Shaping a nanobody against a bacterial DUF2283 protein

An aspartate on one strand of the target, a bacterial DUF2283 domain-containing protein, holds out its negative charge among aromatic and polar neighbours. The starting binder, a 124-residue nanobody, meets it with an arginine. All structures and effects on binding here are computed predictions, not measurements.

Target sequence: MKFHYYPETDSLYIDLAERPSAESREVAPGVVLDFDAEGRLVGIDIDHASQVADLSRLEAVELPLASLSLER

Starting nanobody: QVQLQESGGGLVQAGGSLRLSCAASGRTDSLFTMGWFRQAPGKEREFVAAINLYDGTTYDADSVKGRFAISRDNAKNTVYLQMNSLKPEDTAVYYCAAAERYRVGITESQYDYWGQGTQVTVSS

In silico complex, binder last:
């Protein structure tokens, strides 16, 4: 699972799977779900992300992590 | 807002190669994805290849996998389609497309901007 923040547009993409998208659906203003050709969720696109969440903190509780990577 | 200009089309013999280019101009800082679709005479427009402009991830249609490669220019908002081992069935008008959405899409409706197309003709 990857988190991509794009300061130029203040958007956050949550990358759940590597498969391409065949359908996208806006489920709330500024929140779009991407689905593959089989209807499986592959990503979540959040606009105005700094207005929606505190991007300076990330807490994970009980995630079964094998590894964690922070890149710039 | 965003303009796409294709170039590099032409006539080529079967087995040959071509490299298509697409330059994006205007408000390009919101673009995340660029790609190529094609339309042969009498057929619907079909997905060929696309690239995420930020991480370089690519996806190719099965019909061109191993023969075509999409790439990007880091210095400019330009993408390329290297087409090798061309076949007569690759004959089509090739359209550049771009999207403000991060996830590479394979469906026309997922792309916000389109070029006017460039003709590729592969002779036997």
């Amino acid at each position: 699972m990857k988190f991509h923040y794009y300061p130029e547009t203040d958007s956050l993409y949550i990358d759940l799977a590597e498969r391409p998208s065949a359908e996208s659906r806006e489920v709330a203003p500024g929140v779009v779900l991407d689905f593959d050709a089989e209807g499986r969720l592959v990503g979540i696109d959040i606009d105005h992300a700094s207005q929606v969440a505190d991007l300076s903190r990330l807490e994970a509780v009980e995630l079964p992590l094998a590894s964690l990577s922070l890149e710039r | 807002q965003v303009q796409l200009q294709e170039s590099g089309g032409g006539l080529v013999q079967a087995g040959g190669s071509l490299r298509l280019s697409c330059a994006a101009s205007g408000r390009t800082d919101s673009l995340f994805t660029m790609g190529w679709f094609r339309q042969a005479p009498g057929k619907e427009r079909e997905f060929v290849a696309a690239i995420n402009l930020y991480d370089g991830t690519t996806y190719d249609a099965d019909s061109v996998k191993g023969r075509f490669a999409i790439s990007r220019d880091n210095a400019k908002n330009t993408v390329y389609l290297q087409m090798n081992s061309l076949k007569p069935e690759d004959t089509a008008v090739y359209y550049c497309a771009a999207a403000e959405r991060y996830r590479v899409g394979i469906t026309e409706s997922q792309y916000d901007y389109w070029g006017q197309g460039t003709q590729v003709t592969v002779s036997s």

Numbering runs sequentially along each chain, with no antibody scheme. That aspartate is the target's Asp15, and its partner is Arg103 in CDR3, the nanobody's third binding loop. CDR3 also reaches the target's Tyr13 and the stretch from Pro20 to Ser24, while CDR1 and CDR2 touch the target's Tyr6.

Each step makes substitutions in the best nanobody so far, called the reference, and is compared with it. Only an improvement is carried forward.

Q: What does Tyr59 to Phe do in CDR2?

A: The modelled interface holds level, and Tyr59 stays. Either ring rests against the target's Pro20, suggesting that the hydroxyl adds little there.

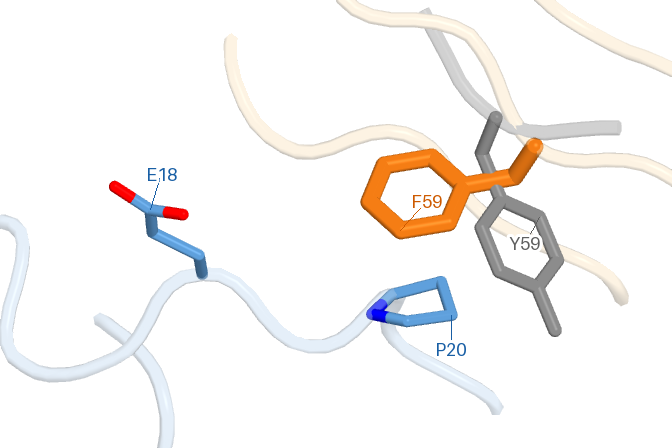
Tyr59 to Phe near target Glu18 and Pro20, with the old side chain gray, the new orange and the target blue. Here and below, any dashes link polar atoms that lie close in one sampled model; the description keeps to bonds found in a majority of the models.

Q: What about Phe32 to Asn in CDR1, with Tyr102 to Phe and Arg103 to Val in CDR3?

A: The variant scores below the reference and cannot be placed reliably. In the reference, Phe32 touches target Tyr6, Tyr102 hydrogen-bonds to target His4, and Arg103 forms the salt bridge. Valine cannot pair with a charge, but the blame is not separable.

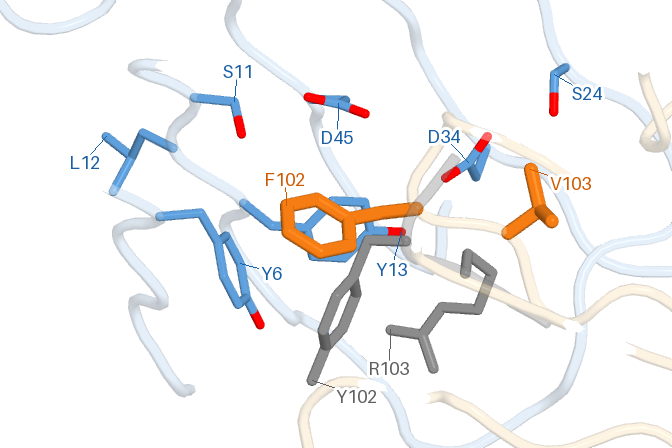
Arg103 to Val and Tyr102 to Phe, overlaid on the reference pose near target Tyr6, Tyr13 and Asp34.

Q: And Phe32 to Asn alone?

A: The score is about unchanged, so Phe32 remains. Asparagine gives up the contact with target Tyr6, while the binder's Tyr102 shifts toward target Thr9, Ser11 and Asp45, perhaps compensating. This substitution alone does not account for the previous result.

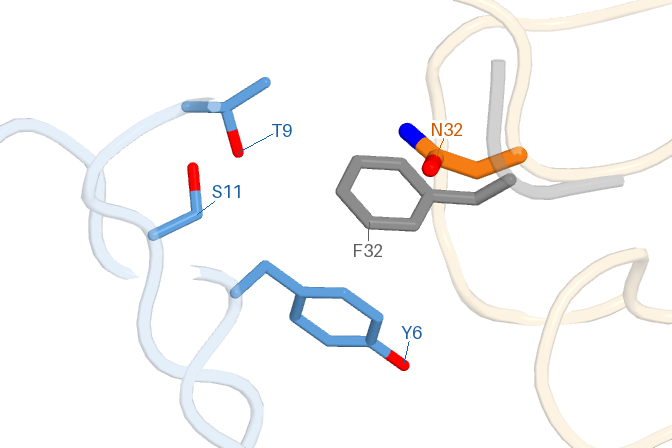
Phe32 to Asn near target Tyr6, Thr9 and Ser11.

Q: What follows from Tyr54 to Phe and Asp55 to Tyr in CDR2, plus Gly105 to Leu in CDR3?

A: The modelled interface improves, and all three enter the reference. The ring at 54 moves from target Tyr6 to His4. Where Asp55 had no lasting partner, tyrosine lies against that histidine and hydrogen-bonds to it. Leu105 only grazes the target.

Elsewhere, the binder's Arg101 gains a salt bridge to target Asp45, and its Tyr102 hydrogen-bonds to target Thr9 and Ser11. Covering the histidine plausibly helps, though no single substitution can be credited.

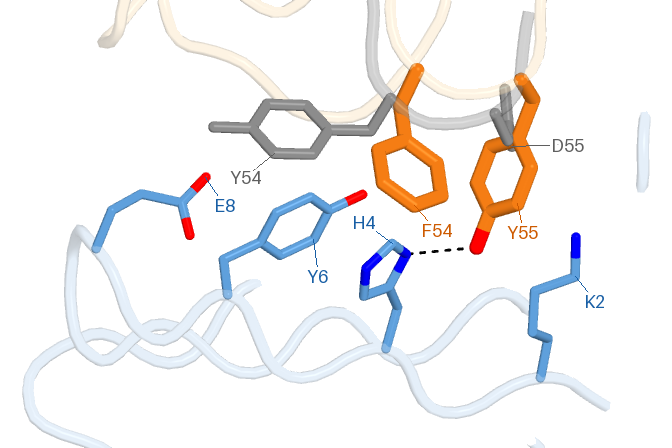
Asp55 to Tyr and Tyr54 to Phe near target Lys2, His4 and Tyr6.

Q: How do Phe32 to Tyr, Tyr55 to Gly, Tyr102 to Phe and Leu105 to Gly fare together?

A: They score far below the reference, with no dependable pose. Gly55 has no ring to offer target His4, and Phe102 has no hydroxyl for target Thr9 and Ser11. Either loss could contribute.

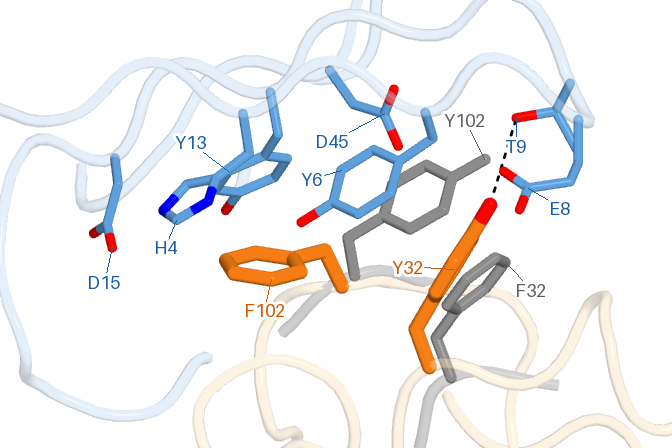
Tyr102 to Phe and Phe32 to Tyr near target Tyr6, Thr9 and Tyr13.

Q: What happens with just Tyr102 to Trp?

A: The modelled interface deteriorates sharply. Tryptophan still meets target Tyr6 and Tyr13 and adds His4, but loses the hydrogen bonds to Thr9 and Ser11. The binder's Phe54 leaves His4, and its Arg103 leaves Tyr13 and Asp34. The larger ring seems to unsettle its neighbours.

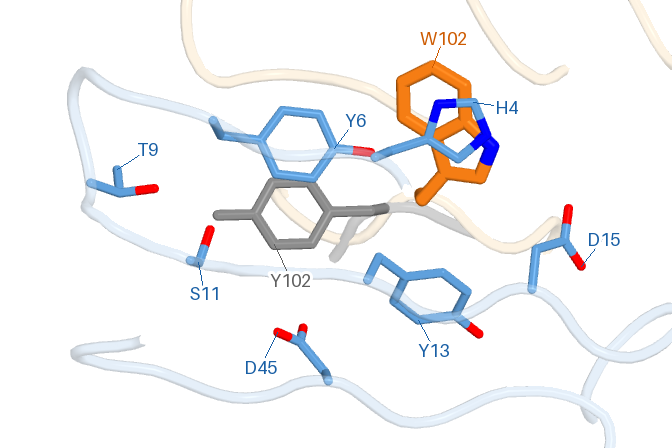
Tyr102 to Trp near target His4, Tyr6, Ser11 and Tyr13.

Q: What comes of Phe32 to Gln, Leu105 to His and Ile106 to Met?

A: The score falls far below the reference, and the binder's position becomes uncertain. Ile106 in CDR3 had rested on target Pro20 and Ala22, its backbone bonded to Ser21. Flexible methionine may brace that loop less well, but the other substitutions cloud the picture.

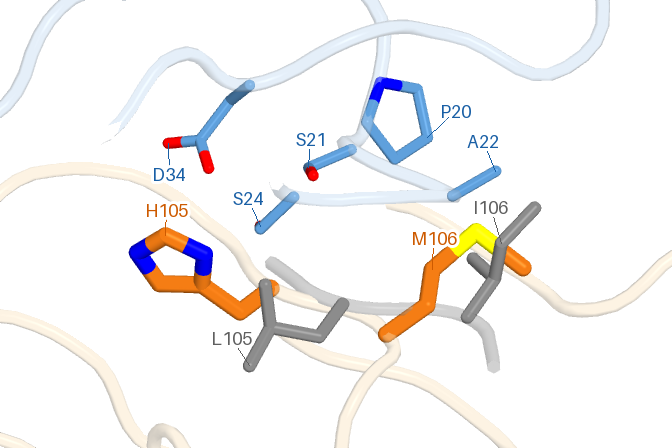
Ile106 to Met and Leu105 to His near target Pro20, Ser21 and Ala22.

Q: What if CDR3 takes Tyr102 to Trp, Arg103 to Ala and Gln110 to Arg?

A: A large deterioration follows, leaving no trustworthy placement. Trp102 was already costly alone. In addition, alanine cannot pair with target Asp15, and arginine may not reproduce the hydrogen bonds from Gln110 to target Ser21 and Ser24.

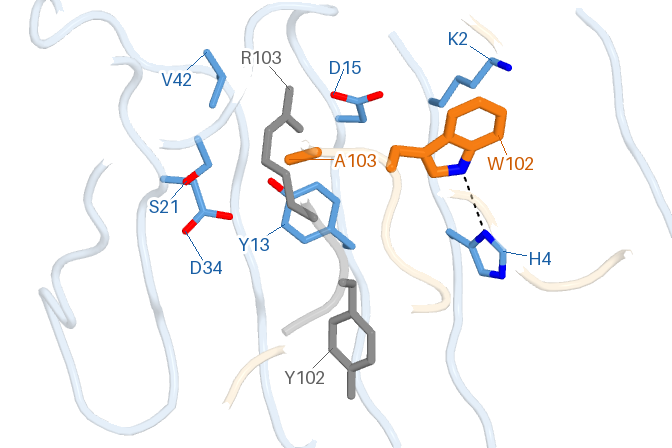
Arg103 to Ala and Tyr102 to Trp near target Tyr13, Asp15 and Val42.

Q: And Phe32 to Ile, Tyr102 to Phe, Arg103 to Gln and Gln110 to Arg?

A: This set scores far below the reference, without a settled pose. Glutamine at 103 can donate hydrogen bonds but has no positive charge for target Asp15. That is one possible cause among the four changes.

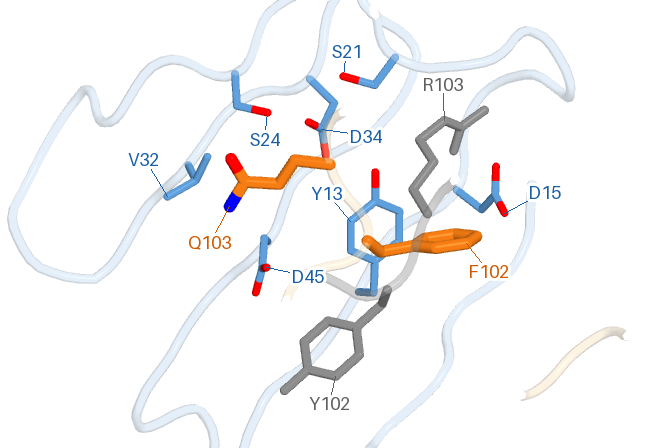
Arg103 to Gln and Tyr102 to Phe, overlaid on the reference pose near target Tyr13, Asp15 and Asp45.

Q: What does Tyr102 to Phe do by itself?

A: The modelled interface deteriorates, though less than with tryptophan. The ring keeps target Tyr6 and Tyr13 but slips toward His4, losing the bonds to Thr9 and Ser11 and the contact with Asp45. Since only a hydroxyl is removed, that group probably holds the ring in place.

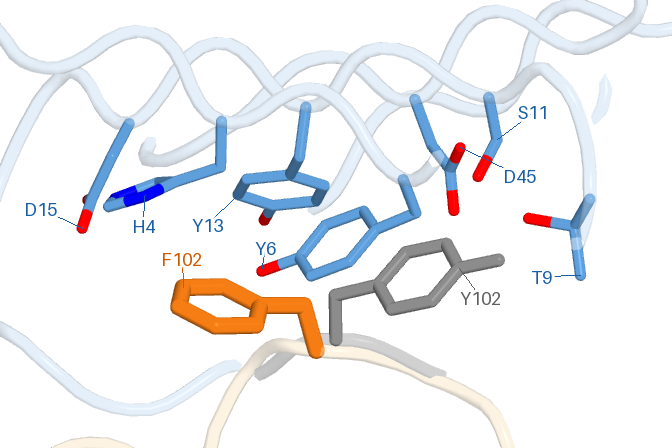
Tyr102 to Phe near target Tyr6, Thr9, Ser11 and Tyr13.

Q: How does Tyr102 to Trp combine with Ile106 to Ser?

A: The pair lands far below the reference, and the pose is unresolved. Serine offers little nonpolar surface to target Pro20 and Ala22, but Trp102 could explain the drop on its own.

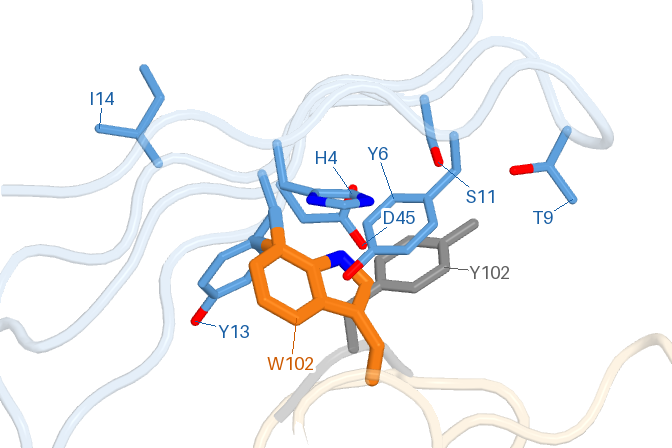
Tyr102 to Trp near target His4, Tyr6 and Tyr13.

Q: What results from Leu31 to Ile in CDR1 and Arg103 to Lys?

A: The variant scores above the reference and replaces it. Neither residue at 31 holds a contact with the target. Lysine keeps the salt bridge to target Asp15 and the hydrogen bonds to the backbone of Ala17, Arg19 and Val42, while letting go of Ser21 and Asp34. Its compact charged tip may fit this polar niche better, though Ile31 could help indirectly.

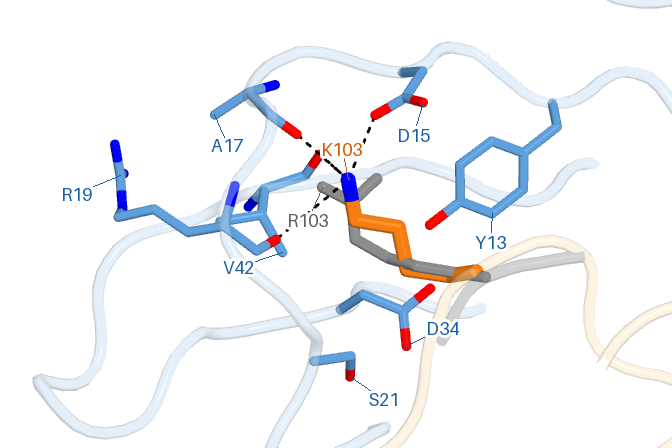
Arg103 to Lys near target Asp15, Ala17, Arg19 and Val42.

Q: What about Phe54 to Tyr, Tyr55 to Asp, Lys103 to Arg and Thr107 to Ser?

A: The modelled interface deteriorates. Asp55 forms a salt bridge with target Lys2 but abandons His4, and Ser107 in CDR3 loses threonine's hydrogen bond to the backbone of target Ala22. Tyr54 adds contact with target Tyr6, and Arg103 regains Ser21 and Asp34. These gains apparently do not offset the losses.

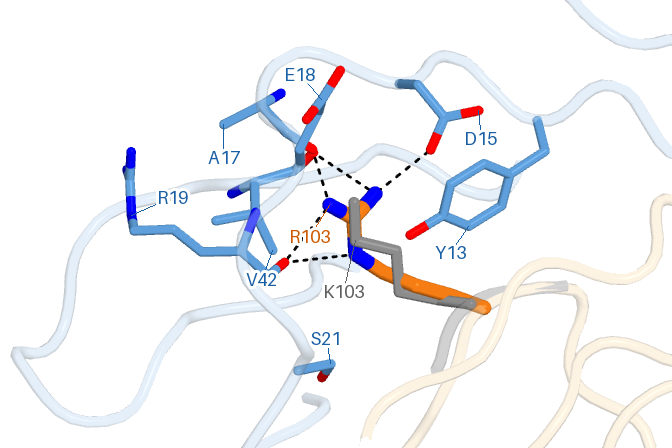
Lys103 to Arg near target Tyr13, Asp15 and Ser21.

Q: What is the effect of Phe54 to Ala with Ile106 to Gly?

A: The design scores far below the reference and has no reliable pose. The substitutions strip away side chains that covered target His4 and target Pro20 and Ala22, respectively. Glycine may also loosen CDR3, but the effects cannot be told apart.

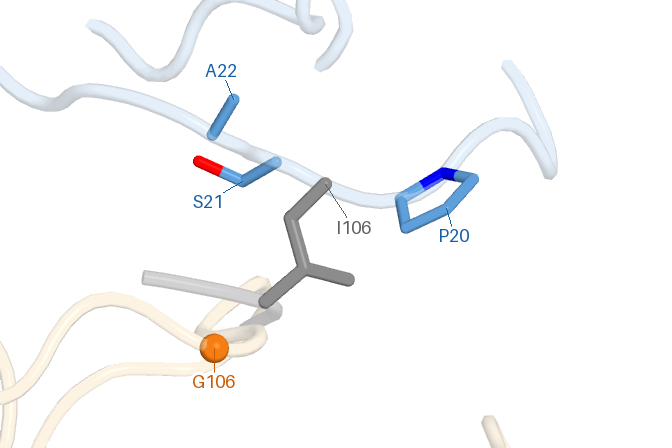
Ile106 to Gly near target Pro20, Ser21 and Ala22.

Q: What does Glu100 to Ser do in CDR3?

A: The modelled interface improves, and Ser100 is kept. The contacts do not explain why: neither side chain steadily touches the target, and Lys103 even loses its bond to the backbone of target Val42. Removing a negative charge from a loop facing several target aspartates may help.

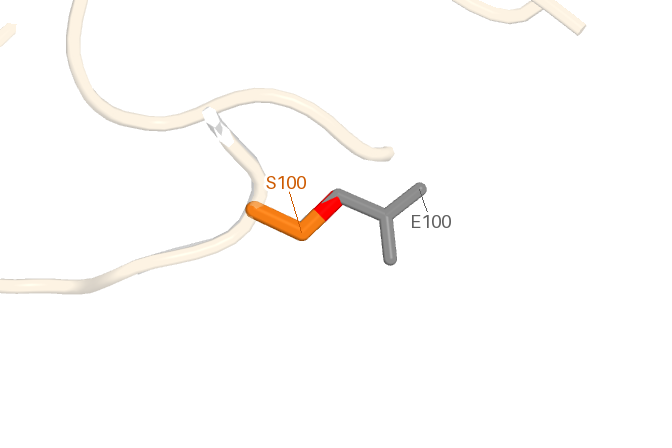
Glu100 to Ser, with no target residue close enough to draw.

Q: How about Ser30 to His in CDR1 and Thr57 to Ser in CDR2?

A: The score stays about even, so neither is adopted. His30 newly reaches target Thr9, while Ser57 loses a faint contact with target Glu18. Both changes seem peripheral.

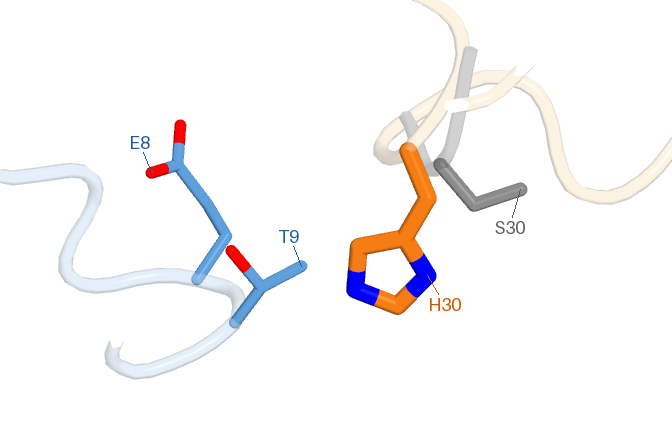
Ser30 to His near target Glu8 and Thr9.

Q: What happens with Asp29 to Phe in CDR1?

A: It scores below the reference. Phenylalanine reaches target Glu8, whereas aspartate had no stable partner. A nonpolar ring may be a poor neighbour for that carboxylate, or the aspartate may support the shape of CDR1.

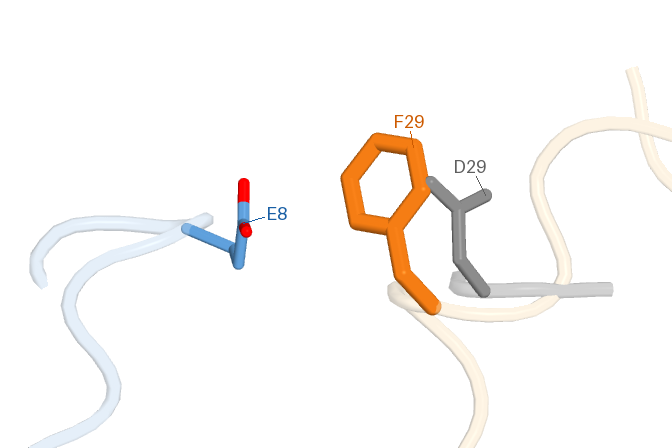
Asp29 to Phe beside target Glu8.

Q: What comes of Thr33 to Ser in CDR1, Phe54 to Tyr in CDR2, and Ala99 to Gly and Thr107 to Gly in CDR3?

A: The modelled interface improves, and all four are retained. Positions 33 and 99 remain without steady target contacts, Tyr54 stays on target His4, and Gly107 gives up the bond to target Ala22. The binder's Arg101 trades its bond to target Ser24 for contact with Val32 and Asp45, and its Gln110 reaches target Glu23. Smaller residues may let CDR3 settle differently, though none is tested alone.

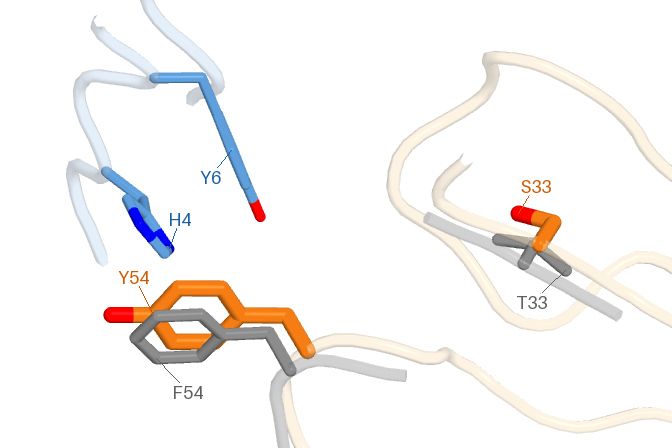
Phe54 to Tyr and Thr33 to Ser, with target His4 and Tyr6.

That design is the overall best, scoring far above the start with a confidently predicted interface. It carries Ile31, Ser33, Tyr55, Gly99, Ser100, Lys103, Leu105 and Gly107, with position 54 back at tyrosine.

Final nanobody: QVQLQESGGGLVQAGGSLRLSCAASGRTDSIFSMGWFRQAPGKEREFVAAINLYYGTTYDADSVKGRFAISRDNAKNTVYLQMNSLKPEDTAVYYCAAGSRYKVLIGESQYDYWGQGTQVTVSS

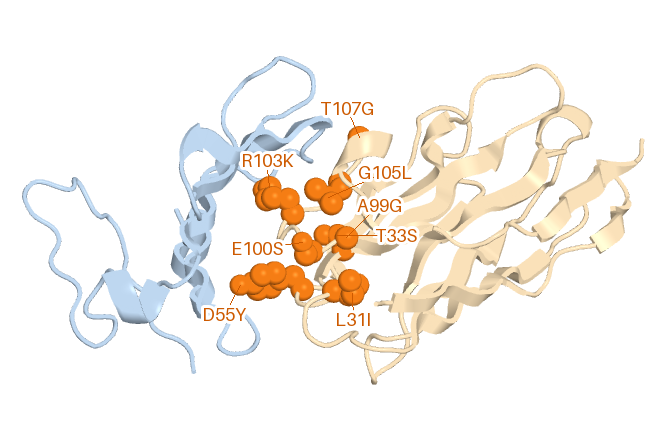
The final complex, target pale blue and binder pale orange, with side chains that differ from the start as orange spheres.

The predictions favor a binder anchored by CDR3. The clearest preference is tyrosine at 102, its ring against target Tyr6 and Tyr13 and its hydroxyl bonded to Thr9 and Ser11. Beside it, they favor a positive charge at 103 for target Asp15, with lysine in the best design, and Arg101 pairs with target Asp34 and Asp45.

On less direct evidence, they favor aromatic rings at 54 and 55 over target His4, and a branched nonpolar side chain at 106 against target Pro20 and Ala22. The backbones of Val104 and Ile106 bond to target Ser21, while Gln110 supplies a neutral polar partner for target Ser21 and Ser24.

The predictions argue against phenylalanine or tryptophan at 102, glutamate at 100 and phenylalanine at 29. Removing the charge at 103 or shrinking 54, 55 or 106 also looks risky, although those changes appear only in combinations.